A binder for this bacterial flavin reductase like domain-containing protein faces a chemically mixed surface, where a few nonpolar side chains lie among acidic groups, arginines and exposed backbone. Covering nonpolar surface is generally favorable, but polar groups stripped of water need replacement partners. Here, an 83-residue helical minibinder is mutated stepwise against that surface. All structures, and all judgments of binding, are computed rather than measured.

Target sequence: MDNATKTPRRIFLGQALNGSALAWAMGGALVGTVSAQRAELPRRRLAEPGPMLPPVPAIFMTVNGRPGDPEEISVTWTFVVNGEPPQIGVAVGDEHIARDLVAMHQEFVLNVPTAGLVHPFDVVDMNSSRVADKFAMAGLSLGTAAVVDAPTINESPIQLECRVLHTLRVPPERTIYVAEVVATSVHEGICDEAGRLNVEAARFFGMTAGSGEFYTLGRKVGHIGQSVGRSDIRY

Starting binder, the initial lead: MPEERKTPKFKKNYRIAKRLLRKLIRKEFKDPEDRRLARKAARNIAAFVALYVKESEIDEFVKNPKTKKLLKRQVRRGRRRRK

The two are predicted to dock like this:
């Protein structure tokens, strides 16, 4: 018997009584026996609102420097806008030189790291754009993009080459760039021959807005299309 | 956008950069549509210059071959979007 004063180890029971909608929402997570106990969990409104979105992608953005200067690297808030055509968004701080470099160049690369790059990622995040050689400080090596005029990070297994489509100012201090992905390059072996990403082998990690932590992706818990018997959707 | 874009220094340097870039555009592009697209790109370049480049260095910035390369790239991109 559980009660509200006991530890947070209470087991949340999905609503097995509603087959279709609850099965969809709880898909692969409830293979086999469904726990018999359900309780409506109490809610608490936090004193301050916040953008608590775990997971959030951990992404390096690289962009050319001003003429005559070294290239720049930043970390960004990044999101998918569209699968077809391939489009992404990045939110960049208005005080960061990378915002103005992207505005000038209109091209950049998104570099998707894996867990071996967590420390380099934090080094870049904690150091301002005014630090002279963030690549060397983070132990990262520059490469050259295939299509856009921008640097890449050789150690990142996925490189998304981007061209700006839209710019949205978000007062007081952010700019969002919506960009098309004009080329995608991957390390050998990270995708199968059809280009399907092998997520389990790659050890991608995310940020947890709300706790400030980095976690690798856990076990696969389902796939897109499972509610309708499809396994071929990858976006 | 930022408050520094409202200062007299920014506005002065923006106008200087725009003037120099328009001179470069007239030299490097002959087609009217290419010039139009290049002037559009030049606004972003001039804004960057006004924020980060000392007034005494603006001419050198505009004369840098990478600046011309950037303009040409933006013109080519603009033509693809209209096709």

## Design 1: T67V, L70T

In simulations of the complex, the T67V/L70T variant is predicted to bind less favorably than the current lead and is discarded. Helix 5 loses a hydroxyl at one position and gains one at another, but neither binder can be placed reliably, so contacts offer no explanation.

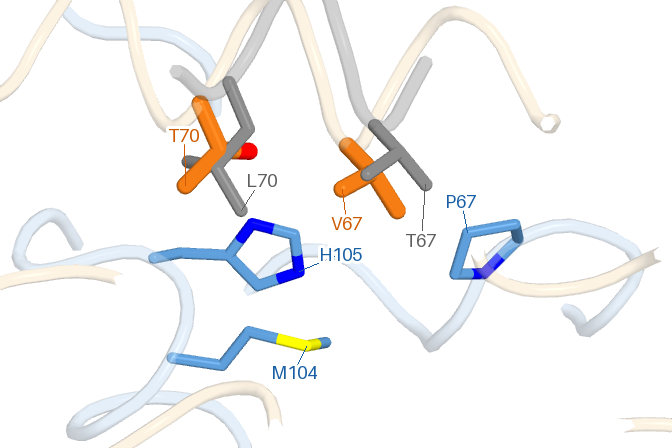
L70T and T67V near target Pro67, Met104 and His105, with old side chains gray, new ones orange and target residues blue. The close-ups each come from a single predicted structure, whose polar contacts are dashed; the text counts only contacts that most of the models share.

## Design 2: N44V, N64W, K66M, T67G

The predicted effect of N44V, N64W, K66M and T67G is to reduce binding, so the starting sequence stays. Polar side chains disappear from helix 3, a loop and helix 5, again without a trustworthy pose to interpret.

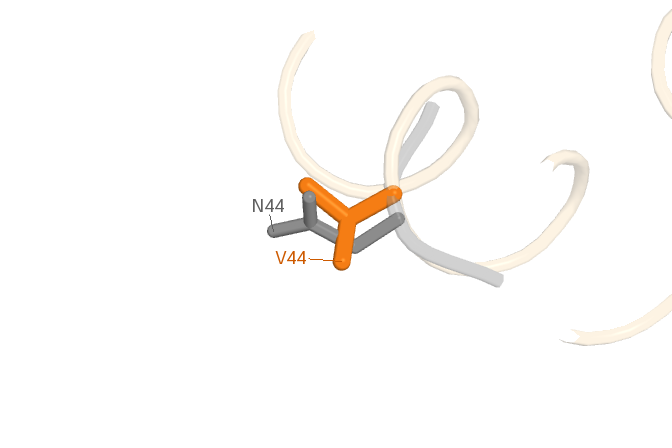
N44V, with the old binder laid onto the new pose.

## Design 3: L37I, R77N

L37I with R77N is expected to benefit binding greatly, and this design becomes the current lead. A defined pose emerges, in which Asn77 on helix 5 hydrogen-bonds to target Glu107 and rests against target Arg163. Ile37 on helix 3 makes no lasting target contact. Removing a positive charge beside Arg163 plausibly relieves repulsion, although neither mutation is tested alone.

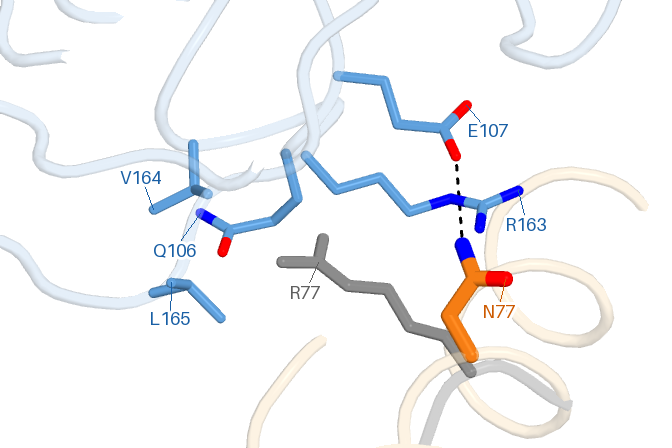
R77N with target Gln106, Glu107, Arg163, Val164 and Leu165.

## Design 4: R73K, Q74R, R80K

The helix 5 variant R73K/Q74R/R80K is computed to be strongly affinity-lowering and is dropped. Lys73 preserves the salt bridges to target Glu107 and Asp149 but loses arginine's hydrogen bond to the target His105 backbone. Positions 74 and 80 interact as before, while binder Asn44 loses its bond to the target Ala103 backbone. These missing backbone bonds may contribute to the decline.

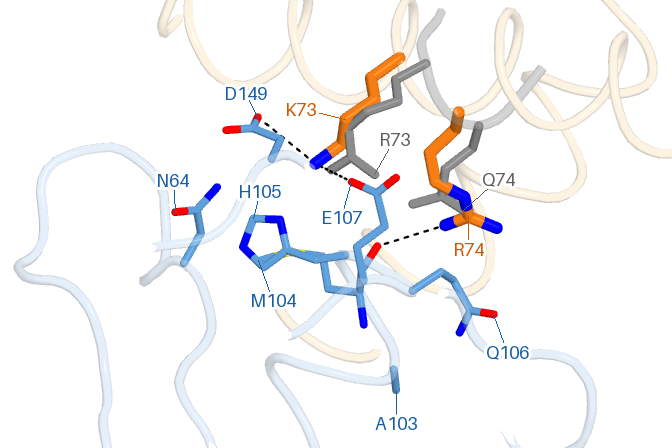
R73K and Q74R with target residues including Ala103 through Glu107 and Asp149.

## Design 5: Y52L, Q74M

Carrying Y52L and Q74M, the modelled complex appears far less stable and loses its defined pose. In the current lead, Tyr52 on helix 3 lies against target Ile97 and hydrogen-bonds to target Asp100, while Gln74 bonds to the target Met104 backbone. Leucine and methionine cannot supply equivalent side-chain bonds, so either mutation could be responsible.

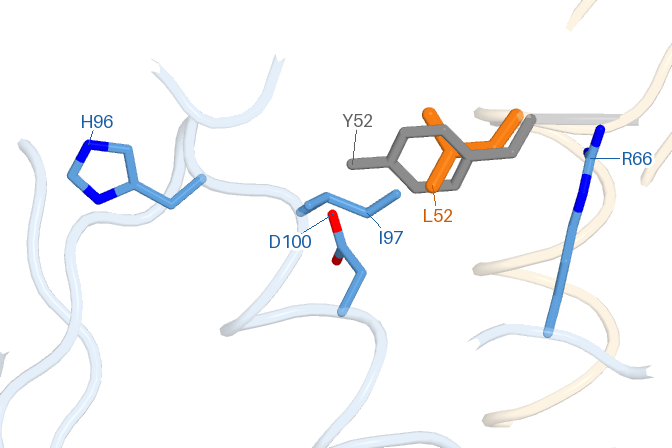
Y52L laid onto the earlier pose, with target Arg66, His96, Ile97 and Asp100.

## Design 6: F48I, Q74I, R81E

The F48I/Q74I/R81E variant is predicted to bind much less favorably, with no dependable placement. Phe48 on helix 3 had nestled among target Arg66, Ile97, Asp100, Leu101 and Met104, a surface that isoleucine may cover poorly. On helix 5, Gln74 and Arg81 had bonded to the target backbone at Met104 and Val164, respectively, and neither replacement side chain is a hydrogen-bond donor.

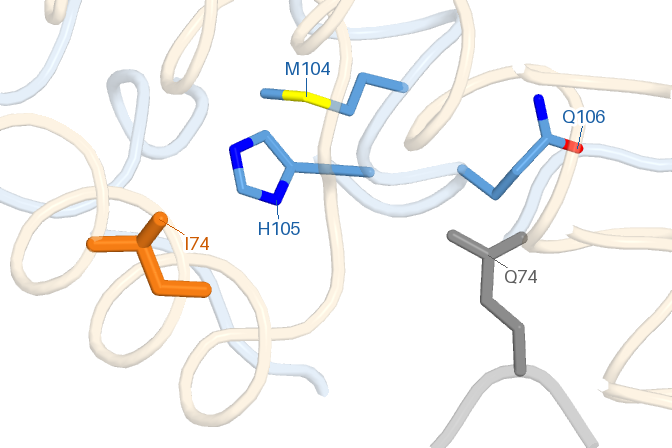
Q74I laid onto the earlier pose, with target Met104, His105 and Gln106.

## Design 7: F48Q, Y52W, Q74M

Together, F48Q, Y52W and Q74M are expected to reduce binding sharply. The pose becomes uncertain, leaving several possible causes: a polar amide replaces the ring on the nonpolar patch, a bulkier indole replaces the phenol beside target Asp100, and position 74 again loses its amide.

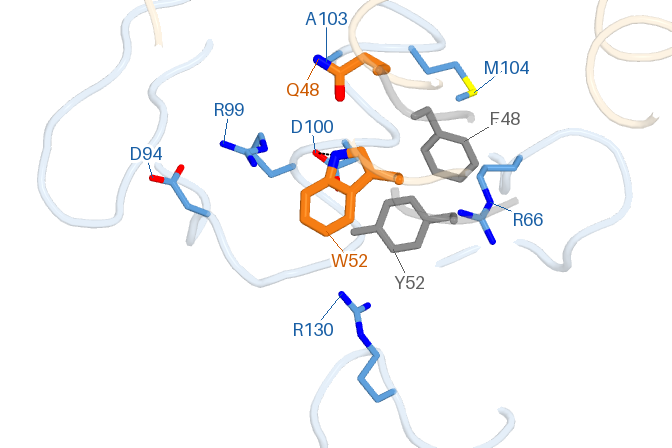
Y52W and F48Q with target residues including Arg66, Asp100 and Met104.

## Design 8: V49A, N64H, T67V, L70I

The combination of V49A, N64H, T67V and L70I is predicted to be beneficial, and all four enter the current lead. Loop residue His64 packs against target Pro67, which asparagine only grazed, and Ile70 extends leucine's contact with target Met104 to His105. Val67 remains marginal, and Ala49 has no persistent target contact. Elsewhere, binder Lys69 gains a salt bridge to target Asp149, while binder Phe61 leaves target Arg66. Broader packing may explain the gain, but no single mutation can be credited.

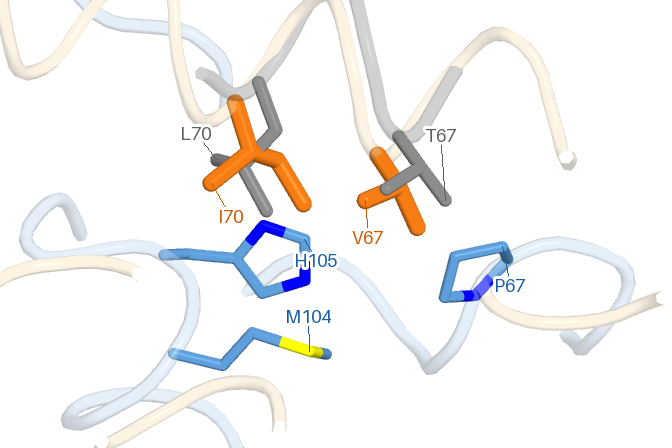
L70I and T67V with target Pro67, Met104 and His105.

## Design 9: R5L, F48Y, R81K

Computation classes R5L/F48Y/R81K as strongly affinity-lowering, and it is set aside. Leu5 on helix 1 forfeits a salt bridge to target Asp100, though it also removes a like charge near target Arg99. Tyr48 loses contact with target Ile97, and Lys81 keeps none of arginine's contacts with target Arg163, Val164 and Leu165. Charge alone apparently cannot reproduce those contacts.

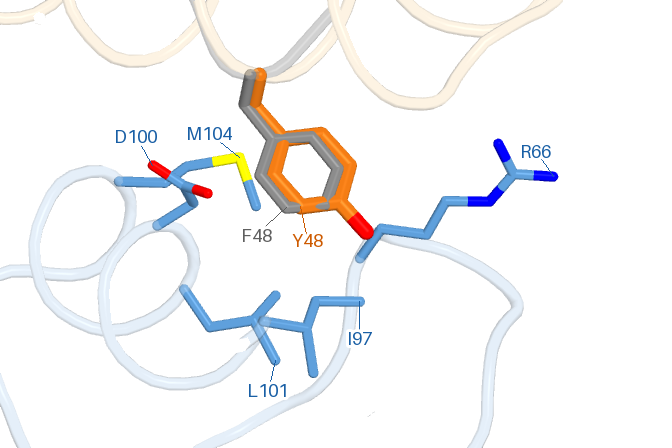
F48Y with target Arg66, Ile97, Asp100, Leu101 and Met104.

## Design 10: V53D, Q74N

With V53D and Q74N, the predicted complex looks much less stable than the current lead's and has no reliable geometry. Loop residue Val53 had only brushed target Arg66. Asparagine may be too short to preserve Gln74's backbone bond, though the new charge at position 53 could also be costly.

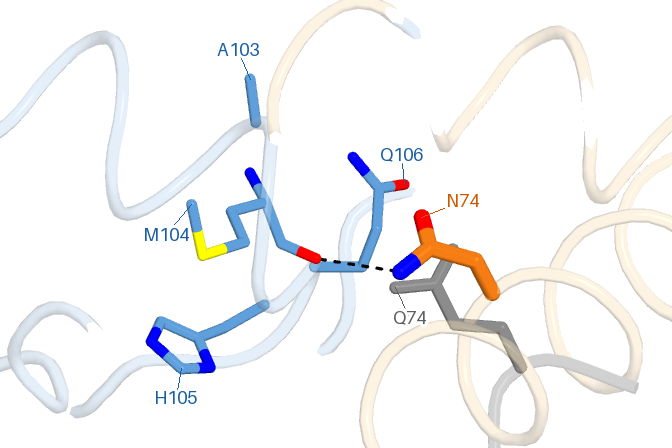
Q74N with target Ala103, Met104, His105 and Gln106.

## Design 11: M1K, N13L, R73N

The M1K/N13L/R73N variant is predicted to bind more favorably and becomes the current lead. Asn73 hydrogen-bonds to target Glu107, giving up arginine's salt bridges and its bond to the target His105 backbone. Terminal Lys1 only skims target Asp94 and Glu95, and Leu13 on helix 2 has no steady partner on the target. The contacts do not readily explain the improvement.

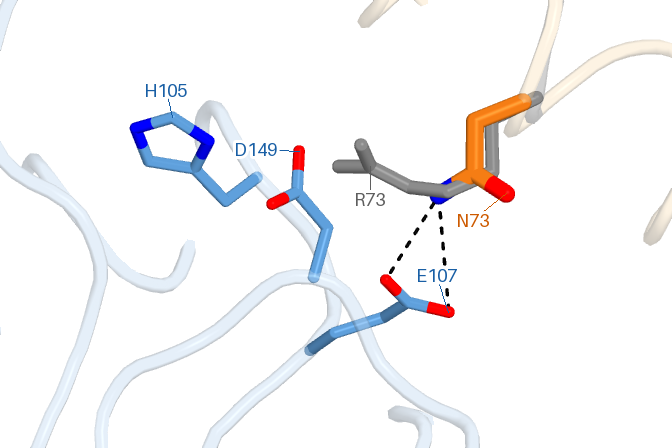
R73N with target His105, Glu107 and Asp149.

## Design 12: N44I, V53E

The computed effect of N44I with V53E is a large loss of binding, with no settled pose. Isoleucine cannot reproduce Asn44's hydrogen bond to the target Ala103 backbone. Position 53 again becomes acidic, however, so the cause is ambiguous.

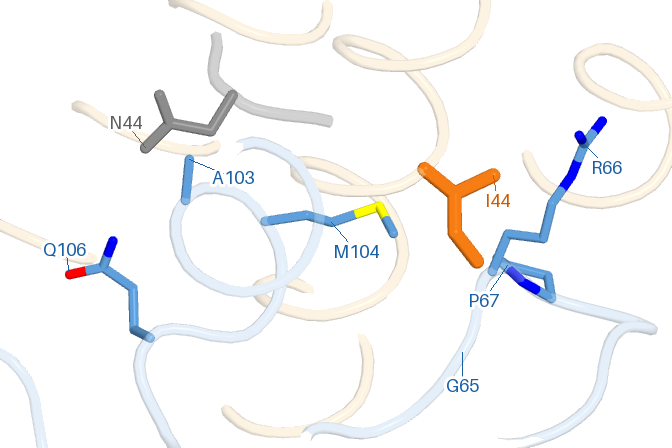
N44I laid onto the earlier pose, with target residues including Ala103, Met104 and Gln106.

## Design 13: F48Y, Y52F

F48Y with Y52F is expected to be highly detrimental to binding. Tyr48 keeps phenylalanine's neighbors, and Phe52 still lies on target Ile97 and Asp100, but its hydrogen bonds to target Asp100 and Arg66 are gone. New bonds from binder His64 to target Gly68 and from binder Asn77 to target Arg163 do not compensate. A hydroxyl may be valuable at position 52, costly to bury at 48, or both.

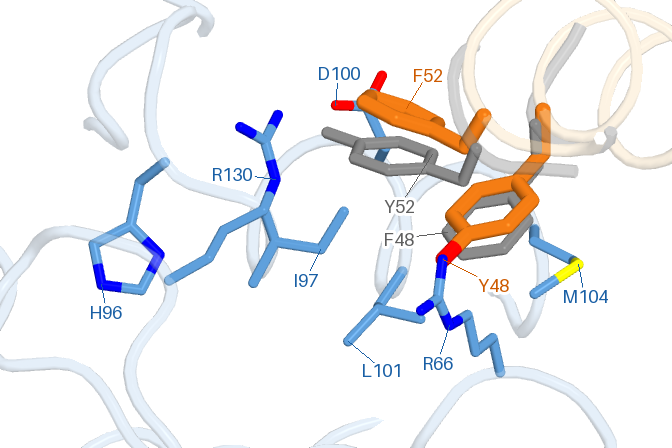
F48Y and Y52F with target residues including Arg66, Ile97, Asp100 and Met104.

## Design 14: N44L, Y52T

Variant N44L/Y52T is predicted to lower affinity markedly and cannot be positioned with confidence. Leucine resembles asparagine in size but lacks the amide that engaged target Ala103, while threonine probably cannot reach target Asp100 as tyrosine did.

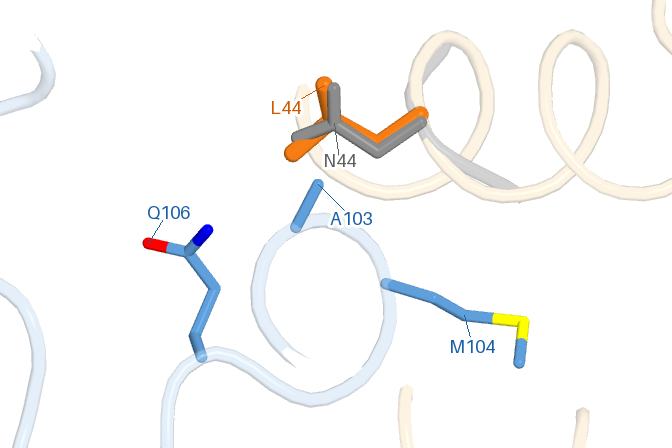
N44L laid onto the earlier pose, with target Ala103, Met104 and Gln106.

## Design 15: N44L, I45V, K66A, R80K

Bearing N44L, I45V, K66A and R80K, the modelled complex appears far less stable, and its arrangement is unresolved. Besides removing the Asn44 amide, the mutations trim Ile45 and Lys66, which had packed against target Met104 and Pro67, respectively. Position 80, previously near target Arg163, stays positive. Lost bonding and packing may both matter.

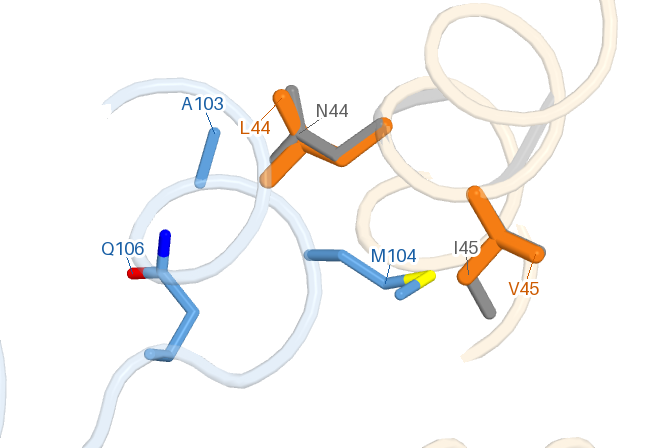
N44L and I45V laid onto the earlier pose, with target Ala103, Met104 and Gln106.

## Design 16: L51H, Y52S, I70H, Q74N

The L51H/Y52S/I70H/Q74N variant is computed to bind far less favorably and finds no convincing pose. Leu51 had hardly reached target Asp100. The likelier causes are removal of the Tyr52 ring, a more polar residue against target Met104 at position 70, and the shortening of Gln74.

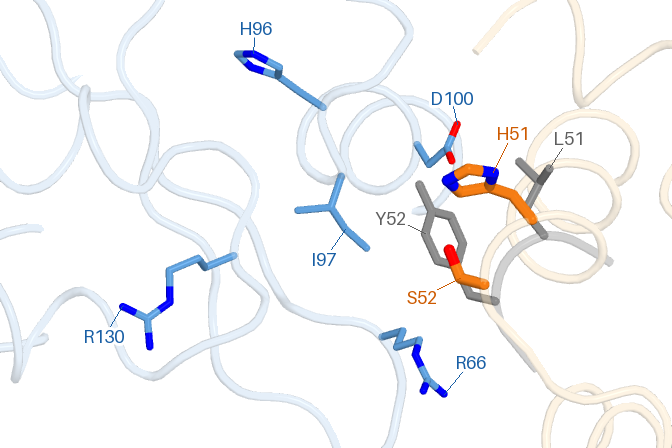
Y52S and L51H laid onto the earlier pose, with target Arg66, His96, Ile97, Asp100 and Arg130.

## What the predictions favor

Design 11 is the best overall, with a confidently modelled interface and far better predicted binding than the start. It carries M1K, N13L, L37I, V49A, N64H, T67V, L70I, R73N and R77N.

Final sequence: KPEERKTPKFKKLYRIAKRLLRKLIRKEFKDPEDRRIARKAARNIAAFAALYVKESEIDEFVKHPKVKKILKNQVRNGRRRRK

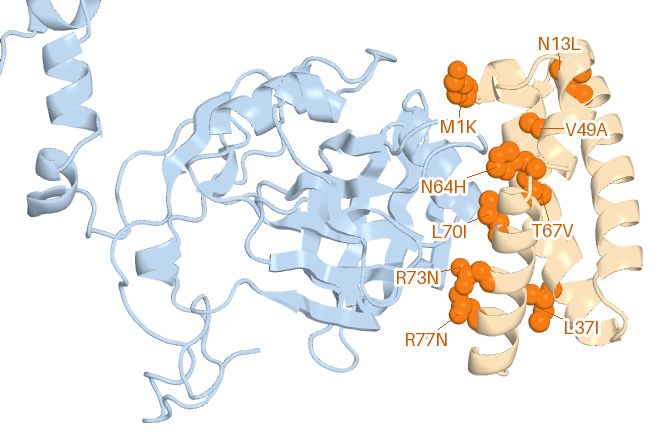
The final complex, with the target pale blue, the binder pale orange and side chains that differ from the start as orange spheres.

The predictions favor a nonpolar center bordered by hydrogen bonds, presented by binder helices 3 and 5. Phe48 covers target Ile97, Leu101 and Met104, with aliphatic Ile45 and Ile70 also meeting Met104. Tyr52 offers both a ring and a hydroxyl beside target Asp100. Asn44, Gln74 and Arg81 supply polar side chains of suitable reach for the target backbone.

At the edges, the favored binder directs neutral amides at 73 and 77 toward target Glu107, packs Phe61, His64 and Lys66 around target Pro67, and pairs Arg5 and Lys69 with target Asp100 and Asp149, respectively.

The predictions argue against nonpolar replacements at 44 and 74, acids at 53 and arginine at 77. Even conservative exchanges at 48, 52, 74 and 81 accompany large predicted losses. Because every design combines mutations, these preferences for individual positions remain inferences.